An aspartate on a helix of DNA polymerase III subunit beta, from Chromatiaceae, marks this binding site. It begins a run of acidic side chains, with a nonpolar patch and a second helix alongside.

The target sequence: MGAAMTPDSLTLDAARRFLDTVASLYPFRQAWLFGSRARGDARPDSDLDIALLLKGPRGAFIPAKLALDDLAYDVLLETGIHIQPLPLWQDDWDLPETFPNPALIAAIRREGVPL

The starting nanobody: EVQLVESGGGLVQPGGSLRLSCAASGRTSGLRRMAWFRQAPGQEREFVAGILVNVGVTLYADSVRGRFTNSRDNSKNTLYLQMNSLRAEDTAVYYCAAKQPAKSGNLTSENAWEYWGQGTLVTVSS

A model of the two together, with the target as the first chain:
Amino acid sequence: MGAAMTPDSLTLDAARRFLDTVASLYPFRQAWLFGSRARGDARPDSDLDIALLLKGPRGAFIPAKLALDDLAYDVLLETGIHIQPLPLWQDDWDLPETFPNPALIAAIRREGVPL
Amino acid sequence: EVQLVESGGGLVQPGGSLRLSCAASGRTSGLRRMAWFRQAPGQEREFVAGILVNVGVTLYADSVRGRFTNSRDNSKNTLYLQMNSLRAEDTAVYYCAAKQPAKSGNLTSENAWEYWGQGTLVTVSS
């Protein structure tokens, strides 16, 4: 795999808006772009997949996912870019075998673009 | 256009409780975010608690977590703030805030919010 594609300015702007909205409510250690936009094979209407490594002890995935999706909706209305956030905690990152989809963690490690 | 009216403020002793209400009226169907802010004399408005209306997730400033409970009665378009274990530093004018979708930003900043009530005074004093 060659060097990761640099996201275009619209993608970076949408990601920035989303991360700024999230940071004070769901503090995170790191965020990555992943999926088709990180691989460079995205279509213009592809979702913007963002993984968030949340601070603190493991929380409940569903409430966090619902909240992050709801916050992403503001960015969608503002920019036209649909963000698909994935909340993760440090144990998911360090011990991916405990995550329901360990291959997804591996893909983020391999192909994720730090934001 | 949205109007917000706060009520329930008053004088209370330290350790006491109050319940604030914020009634929303007008074009409320698109409101996805509501919050409480407060302002003590000489201070900027500070975020107290928020709610993501569609999913019911509540958010709190660290200074009030565990003492205040933010909730919403969907049938009445009313946001409540149950304030327990009140302290002198909770003395402030409390404001209800709301926003329509379509503008992202730091929700703990007063600049992120579109609609504001007139405020209700809470005084915590021995």
């Amino acid at each position: 795999m060659g060097a990761a594609m640099t996201p275009d300015s619209l993608t970076l702007d949408a990601a920035r808006r989303f991360l700024d909205t999230v940071a004070s409510l769901y503090p995170f250690r790191q965020a990555w772009l992943f999926g088709s936009r990180a691989r460079g094979d995205a279509r213009p209407d592809s979702d913007l997949d963002i993984a968030l490594l949340l601070k603190g002890p493991r929380g409940a995935f569903i409430p966090a996912k619902l909240a992050l999706d709801d916050l992403a909706y503001d960015v969608l209305l503002e920019t036209g870019i649909h963000i698909q956030p994935l909340p993760l905690w440090q144990d998911d990152w360090d011990l991916p075998e405990t995550f329901p989809n360990p291959a997804l963690i591996a893909a983020i490690r391999r192909e994720g673009v730090p934001l | 256009e949205v109007q917000l009216v706060e009520s329930g403020g008053g004088l209370v002793q330290p350790g006491g409780s109050l319940r604030l209400s914020c009634a929303a009226s007008g074009r409320t169907s698109g409101l996805r975010r509501m919050a409480w802010f407060r302002q003590a004399p000489g201070q900027e408005r500070e975020f107290v608690a928020g709610i993501l209306v569609n999913v019911g997730v509540t958010l709190y400033a660290d200074s009030v977590r565990g003492r205040f409970t933010n909730s919403r009665d969907n049938s009445k378009n009313t946001l409540y703030l149950q304030m327990n274990s009140l302290r002198a530093e909770d003395t402030a004018v409390y404001y209800c805030a709301a926003k329509q979708p379509a503008k992202s930003g730091n929700l703990t900043s007063e600049n992120a919010w579109e609609y504001w009530g007139q405020g209700t005074l809470v005084t915590v004093s021995s």

Numbering runs sequentially along each chain and follows no antibody scheme. All structures and binding changes here are computed, and none has been checked by experiment.

That aspartate is target D70. At the start, binder R32 and R33 in CDR1 form salt bridges with it, while binder R33 and K99 pair with target D74. In CDR2, L52, V55, V57 and L59 cover the patch of target L25, L66, A67 and L71. In CDR3, S104, G105 and N106 hydrogen-bond to target E78, T21 and S24, respectively. Each round is compared with the baseline, the best design so far, and every swap is in the binder.

Round 1 tries R33->S + T108->L, which ranks lower and is dropped. Serine gives up the arginine's salt bridges to target D70 and D74 and its hydrogen bond to the D70 backbone. Binder R32 takes over some of these, and L108 settles against target S24, but this apparently does not make up for the missing positive charge.

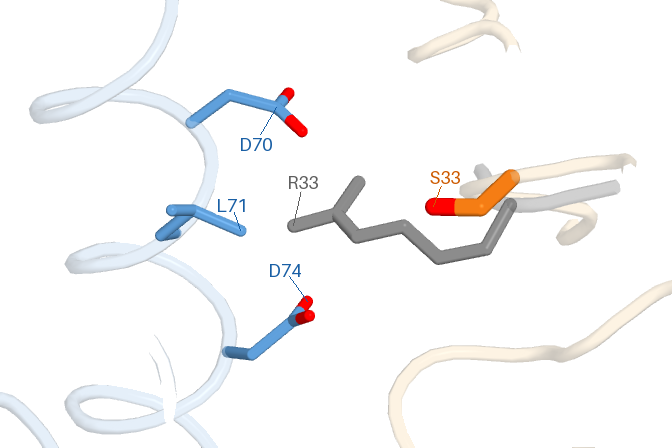
Binder R33->S beside target D70, L71 and D74, with the old side chain gray, the new one orange and target residues blue. Here and below, any dashes link polar atoms that lie close in one sampled model; the text counts only contacts that most of the models share.

In round 2, L52->V + V55->L + T108->Y is far inferior by the score. Binder L52 had rested on target A67 and L71, and V55 on target L66 and D70. Shortening one and lengthening the other may spoil that fit, but the variant cannot be placed reliably, and the tyrosine could also contribute.

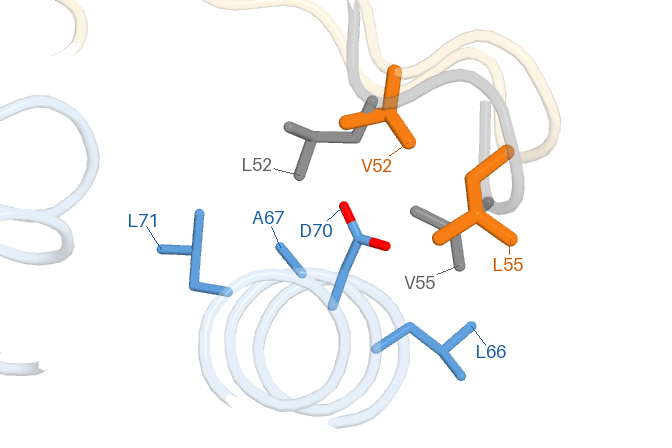
Binder V55->L and L52->V near target L66, A67, D70 and L71.

Round 3 brings V57->T + T108->R, which ranks higher and becomes the baseline. Threonine, similar in shape to valine, keeps the contact with target A67 and adds L25. Where T108 only grazed the target, arginine lies against S24 and hydrogen-bonds to its backbone. The backbone of binder L107 also gains a bond to S24. Either swap could account for the gain.

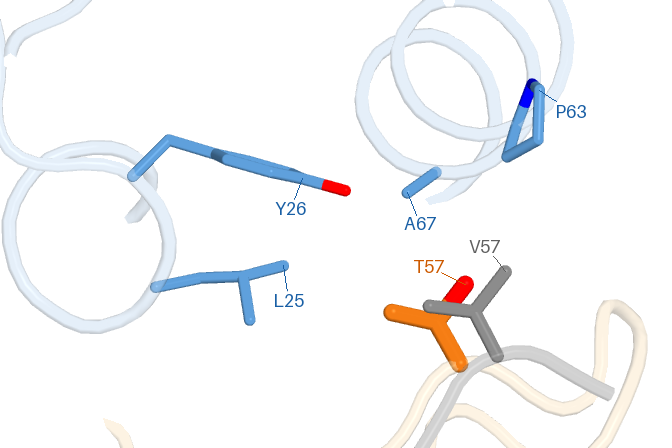
Binder V57->T among target L25, Y26, P63 and A67.

With L52->M + G105->Q in round 4, predicted binding is sharply reduced. Methionine keeps leucine's partners and also reaches target L25 and D70, while binder T57 loses its hold on target A67. Q105 preserves the backbone bond to target T21. The longer methionine may disturb its neighbors, though the contacts do not explain so large a drop.

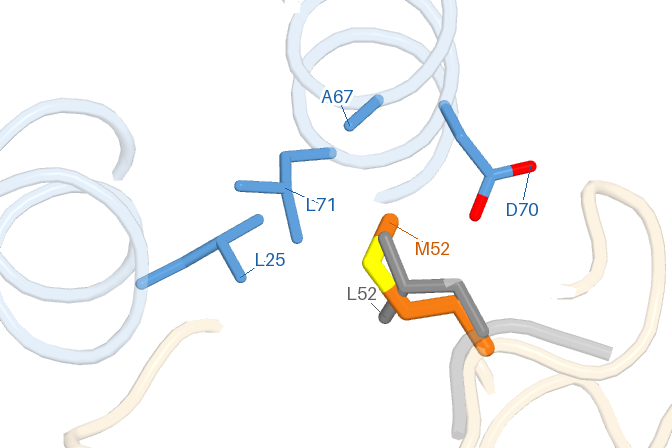
Binder L52->M with target L25, A67, D70 and L71.

Round 5, L52->I + T58->S + N106->S, ranks far lower. No trustworthy complex emerges. In the baseline, binder T58 has no lasting contact and N106 only brushes target S24, so suspicion falls on position 52. Isoleucine branches closer to the backbone than leucine and may sit poorly on target A67 and L71.

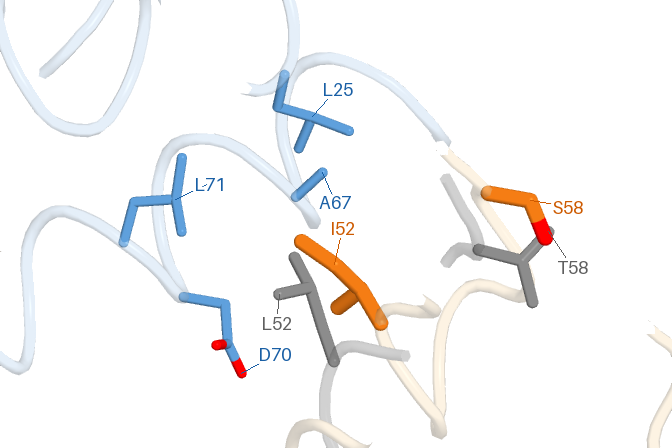
Binder L52->I and T58->S, shown with target L25, A67, D70 and L71.

T57->D + L107->I, in round 6, is predicted to be severely damaging. Binder T57 had touched target L25 and A67, where a carboxylate would probably be costly to bury. L107 had leaned on target T21, a fit that isoleucine might alter. The variant's position is too uncertain to check either idea.

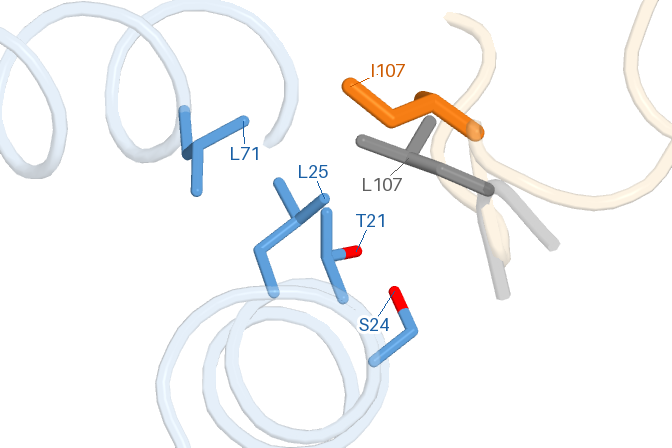
Binder L107->I near target T21, S24, L25 and L71.

Round 7 makes N54->R + K99->R + Q100->S, and predicted binding is improved, so all three swaps are kept. K99 had by now only a marginal contact with target D74, whereas R99 hydrogen-bonds to target T21. Position 54 skims target D70 before and after, and position 100 stays off the interface. Elsewhere, binder R32 gains a bond to the D70 backbone, and P101 and N106 settle on target D74 and S24, although S104 releases target E78 and V55 leaves target L66. Extra positive charge near the acidic helix plausibly helps, but no swap is tested alone.

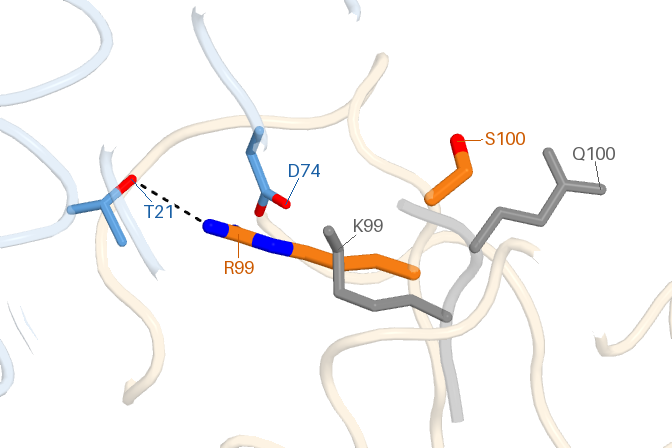
Binder K99->R and Q100->S with target T21 and D74.

In round 8, P101->R + G105->Q + N106->M is expected to give a much weaker binder. P101 had lain against target D74 and L77, G105 had bonded to T21, and N106 had touched S24. No dependable new arrangement is found. Replacing both a rigid proline and a flexible glycine may reshape CDR3.

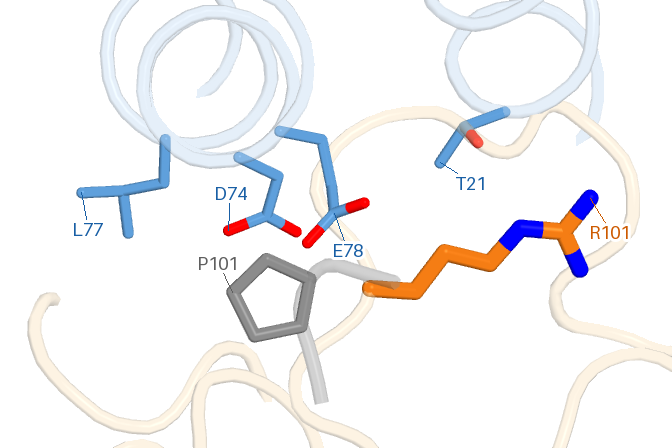
Binder P101->R, with the variant laid onto the earlier pose, near target T21, D74, L77 and E78.

Round 9 pairs L52->P + G105->I and ranks far below the baseline. Its contacts cannot be assigned with confidence. Proline lacks leucine's reach toward target A67 and L71 and constrains the backbone, while isoleucine may crowd the spot where glycine approaches target T21.

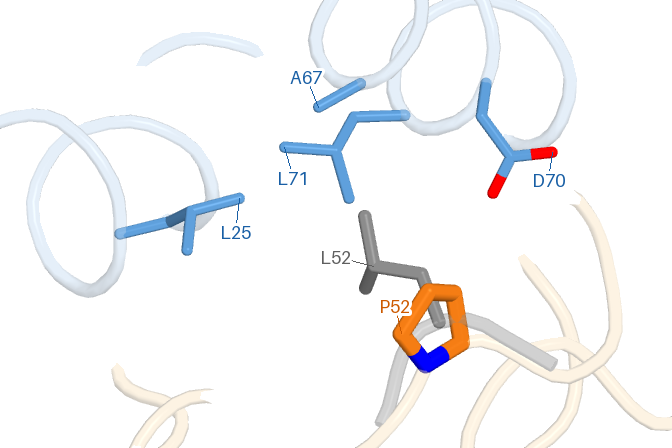
Binder L52->P, with the variant overlaid on the earlier pose, beside target L25, A67, D70 and L71.

Round 10's P101->Q + G105->Q is predicted to be tolerated, ranking about level, and the baseline stays. Q101 loses proline's contacts with target D74 and L77, but binder A102 takes them up. Binder R99 trades target T21 for a salt bridge with D74, while R32 loses its bonds to D70. Q105 still holds target T21 through its backbone, so glycine does not seem essential for that bond.

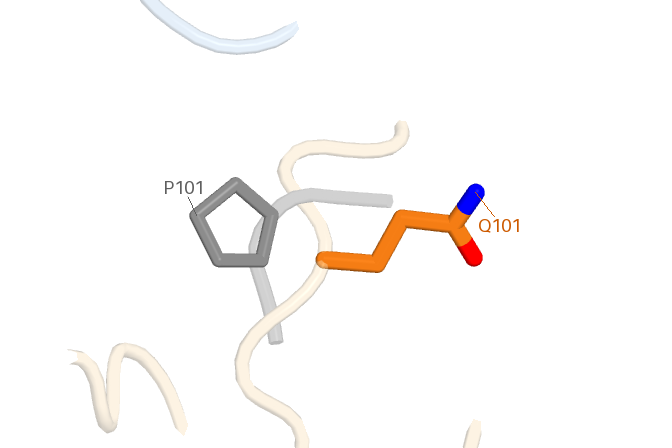
Binder P101->Q, with the old binder laid onto the new pose and no target residue close enough to draw.

In round 11, M34->E + A112->Y is superior by the score and is carried forward. Neither position makes steady contact with the target, before or after. Binder S104 regains its hydrogen bonds to target E78, and V55 returns to target L66. Meanwhile, R33 loses its bond to the target D70 backbone, R99 leaves T21 and P101 leaves D74. The swaps may reposition the loops indirectly, but the contacts do not show how.

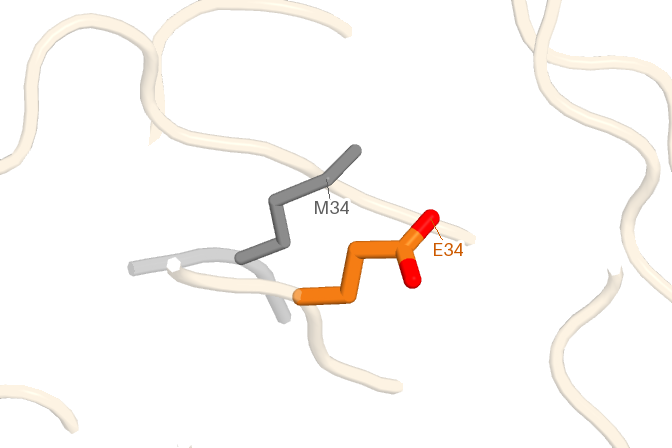
Binder M34->E, with no target residue near enough to be drawn.

Round 12 introduces A102->P + S104->T, and predicted binding is greatly reduced. The nanobody shifts on the target. S104 had touched target R17 and bonded to E78, whereas T104 bonds to D70. Position 102 moves from the edge of target D74 onto D69, and binder R32 loses its links to D74 and the D70 backbone. A stiffer, bulkier loop may no longer fit its original seat.

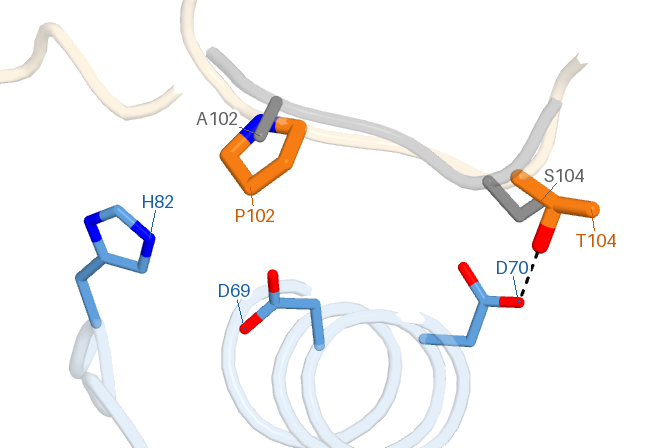
Binder S104->T and A102->P, with the old binder laid onto the new pose, near target D69, D70 and H82.

S104->A + L107->Q ranks lower in round 13. Alanine keeps the backbone bond to target E78, but it has no hydroxyl for the side-chain bond and no longer touches target R17. Position 107 exchanges its backbone bond to target S24 for contact with L25. Either lost hydrogen bond could explain the decline.

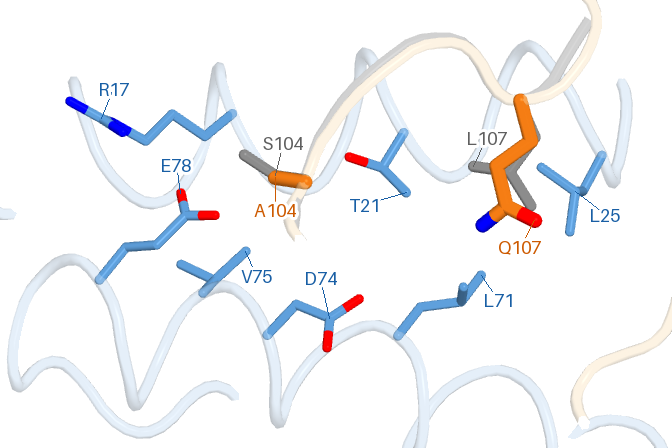
Binder S104->A and L107->Q with target residues including R17, T21, L25 and E78.

Round 14 tests L52->H + N106->H + R108->N, which is predicted to be highly damaging. The complex is poorly defined, leaving only the old contacts as a guide. H52 would bring a polar ring to target A67 and L71, and N108 may be too short to hold target S24 as arginine does. Binder N106 had little contact to lose.

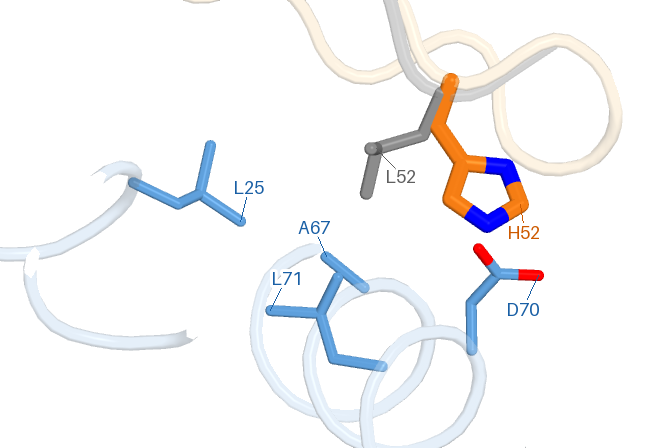
Binder L52->H, with the variant placed on the earlier pose, near target L25, A67, D70 and L71.

In round 15, T57->Q + G105->I + R108->L ranks far lower. It has no reliable placement on the target. Glutamine may be too long and polar for threonine's niche by target L25 and A67, isoleucine may hinder the approach to T21, and leucine's side chain cannot hydrogen-bond to the S24 backbone.

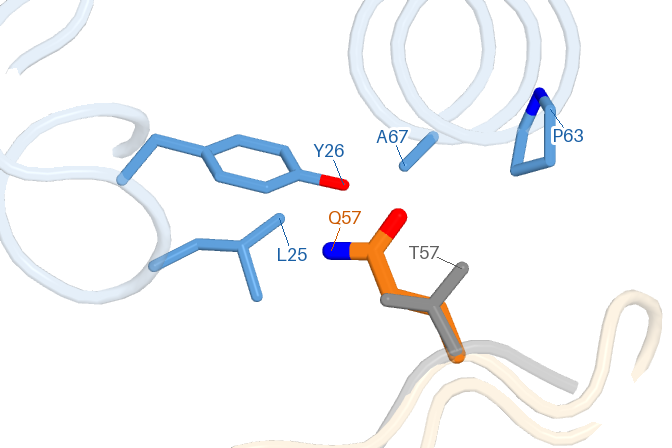
Binder T57->Q, with the variant laid onto the earlier pose, among target L25, Y26, P63 and A67.

The best design overall comes from round 11 and carries M34->E + N54->R + V57->T + K99->R + Q100->S + T108->R + A112->Y. It ranks far higher than the start, and its interface is predicted with confidence, including a salt bridge between binder R54 and target D70.

The final sequence: EVQLVESGGGLVQPGGSLRLSCAASGRTSGLRREAWFRQAPGQEREFVAGILVRVGTTLYADSVRGRFTNSRDNSKNTLYLQMNSLRAEDTAVYYCAARSPAKSGNLRSENYWEYWGQGTLVTVSS

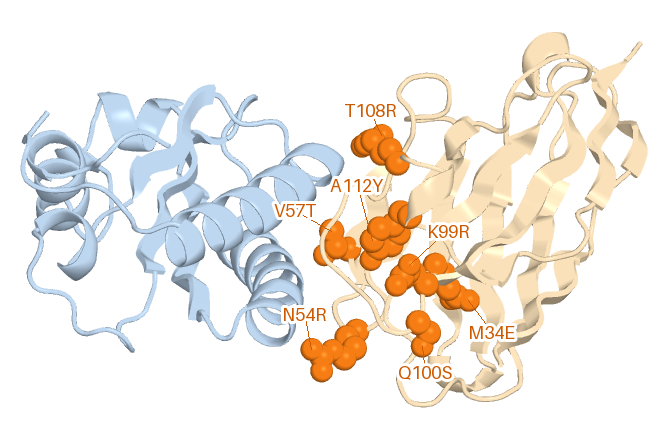
The whole final complex, with the target pale blue, the binder pale orange and side chains that differ from the start as orange spheres.

The predictions favor a binder that meets target D70 and D74 with positive charge, supplied here by R32, R33 and R54. Over the nonpolar patch they favor modest, uncharged side chains: binder L52, V55, T57 and L59. Every variant that replaces L52 ranks far lower, although each also carries other swaps. In CDR3 they favor hydrogen bonds, with a small hydroxyl at 104 for target E78, the backbones of 105 and 107 for target T21 and S24, and arginine at 108 for the S24 backbone.

Since the swaps come in groups, the things to avoid are inferences too. They are removing the charge at binder position 33, reshaping the leucine at 52, placing acidic or long polar side chains at 57, and adding proline at 102 or beta-branched bulk at 104 and 105.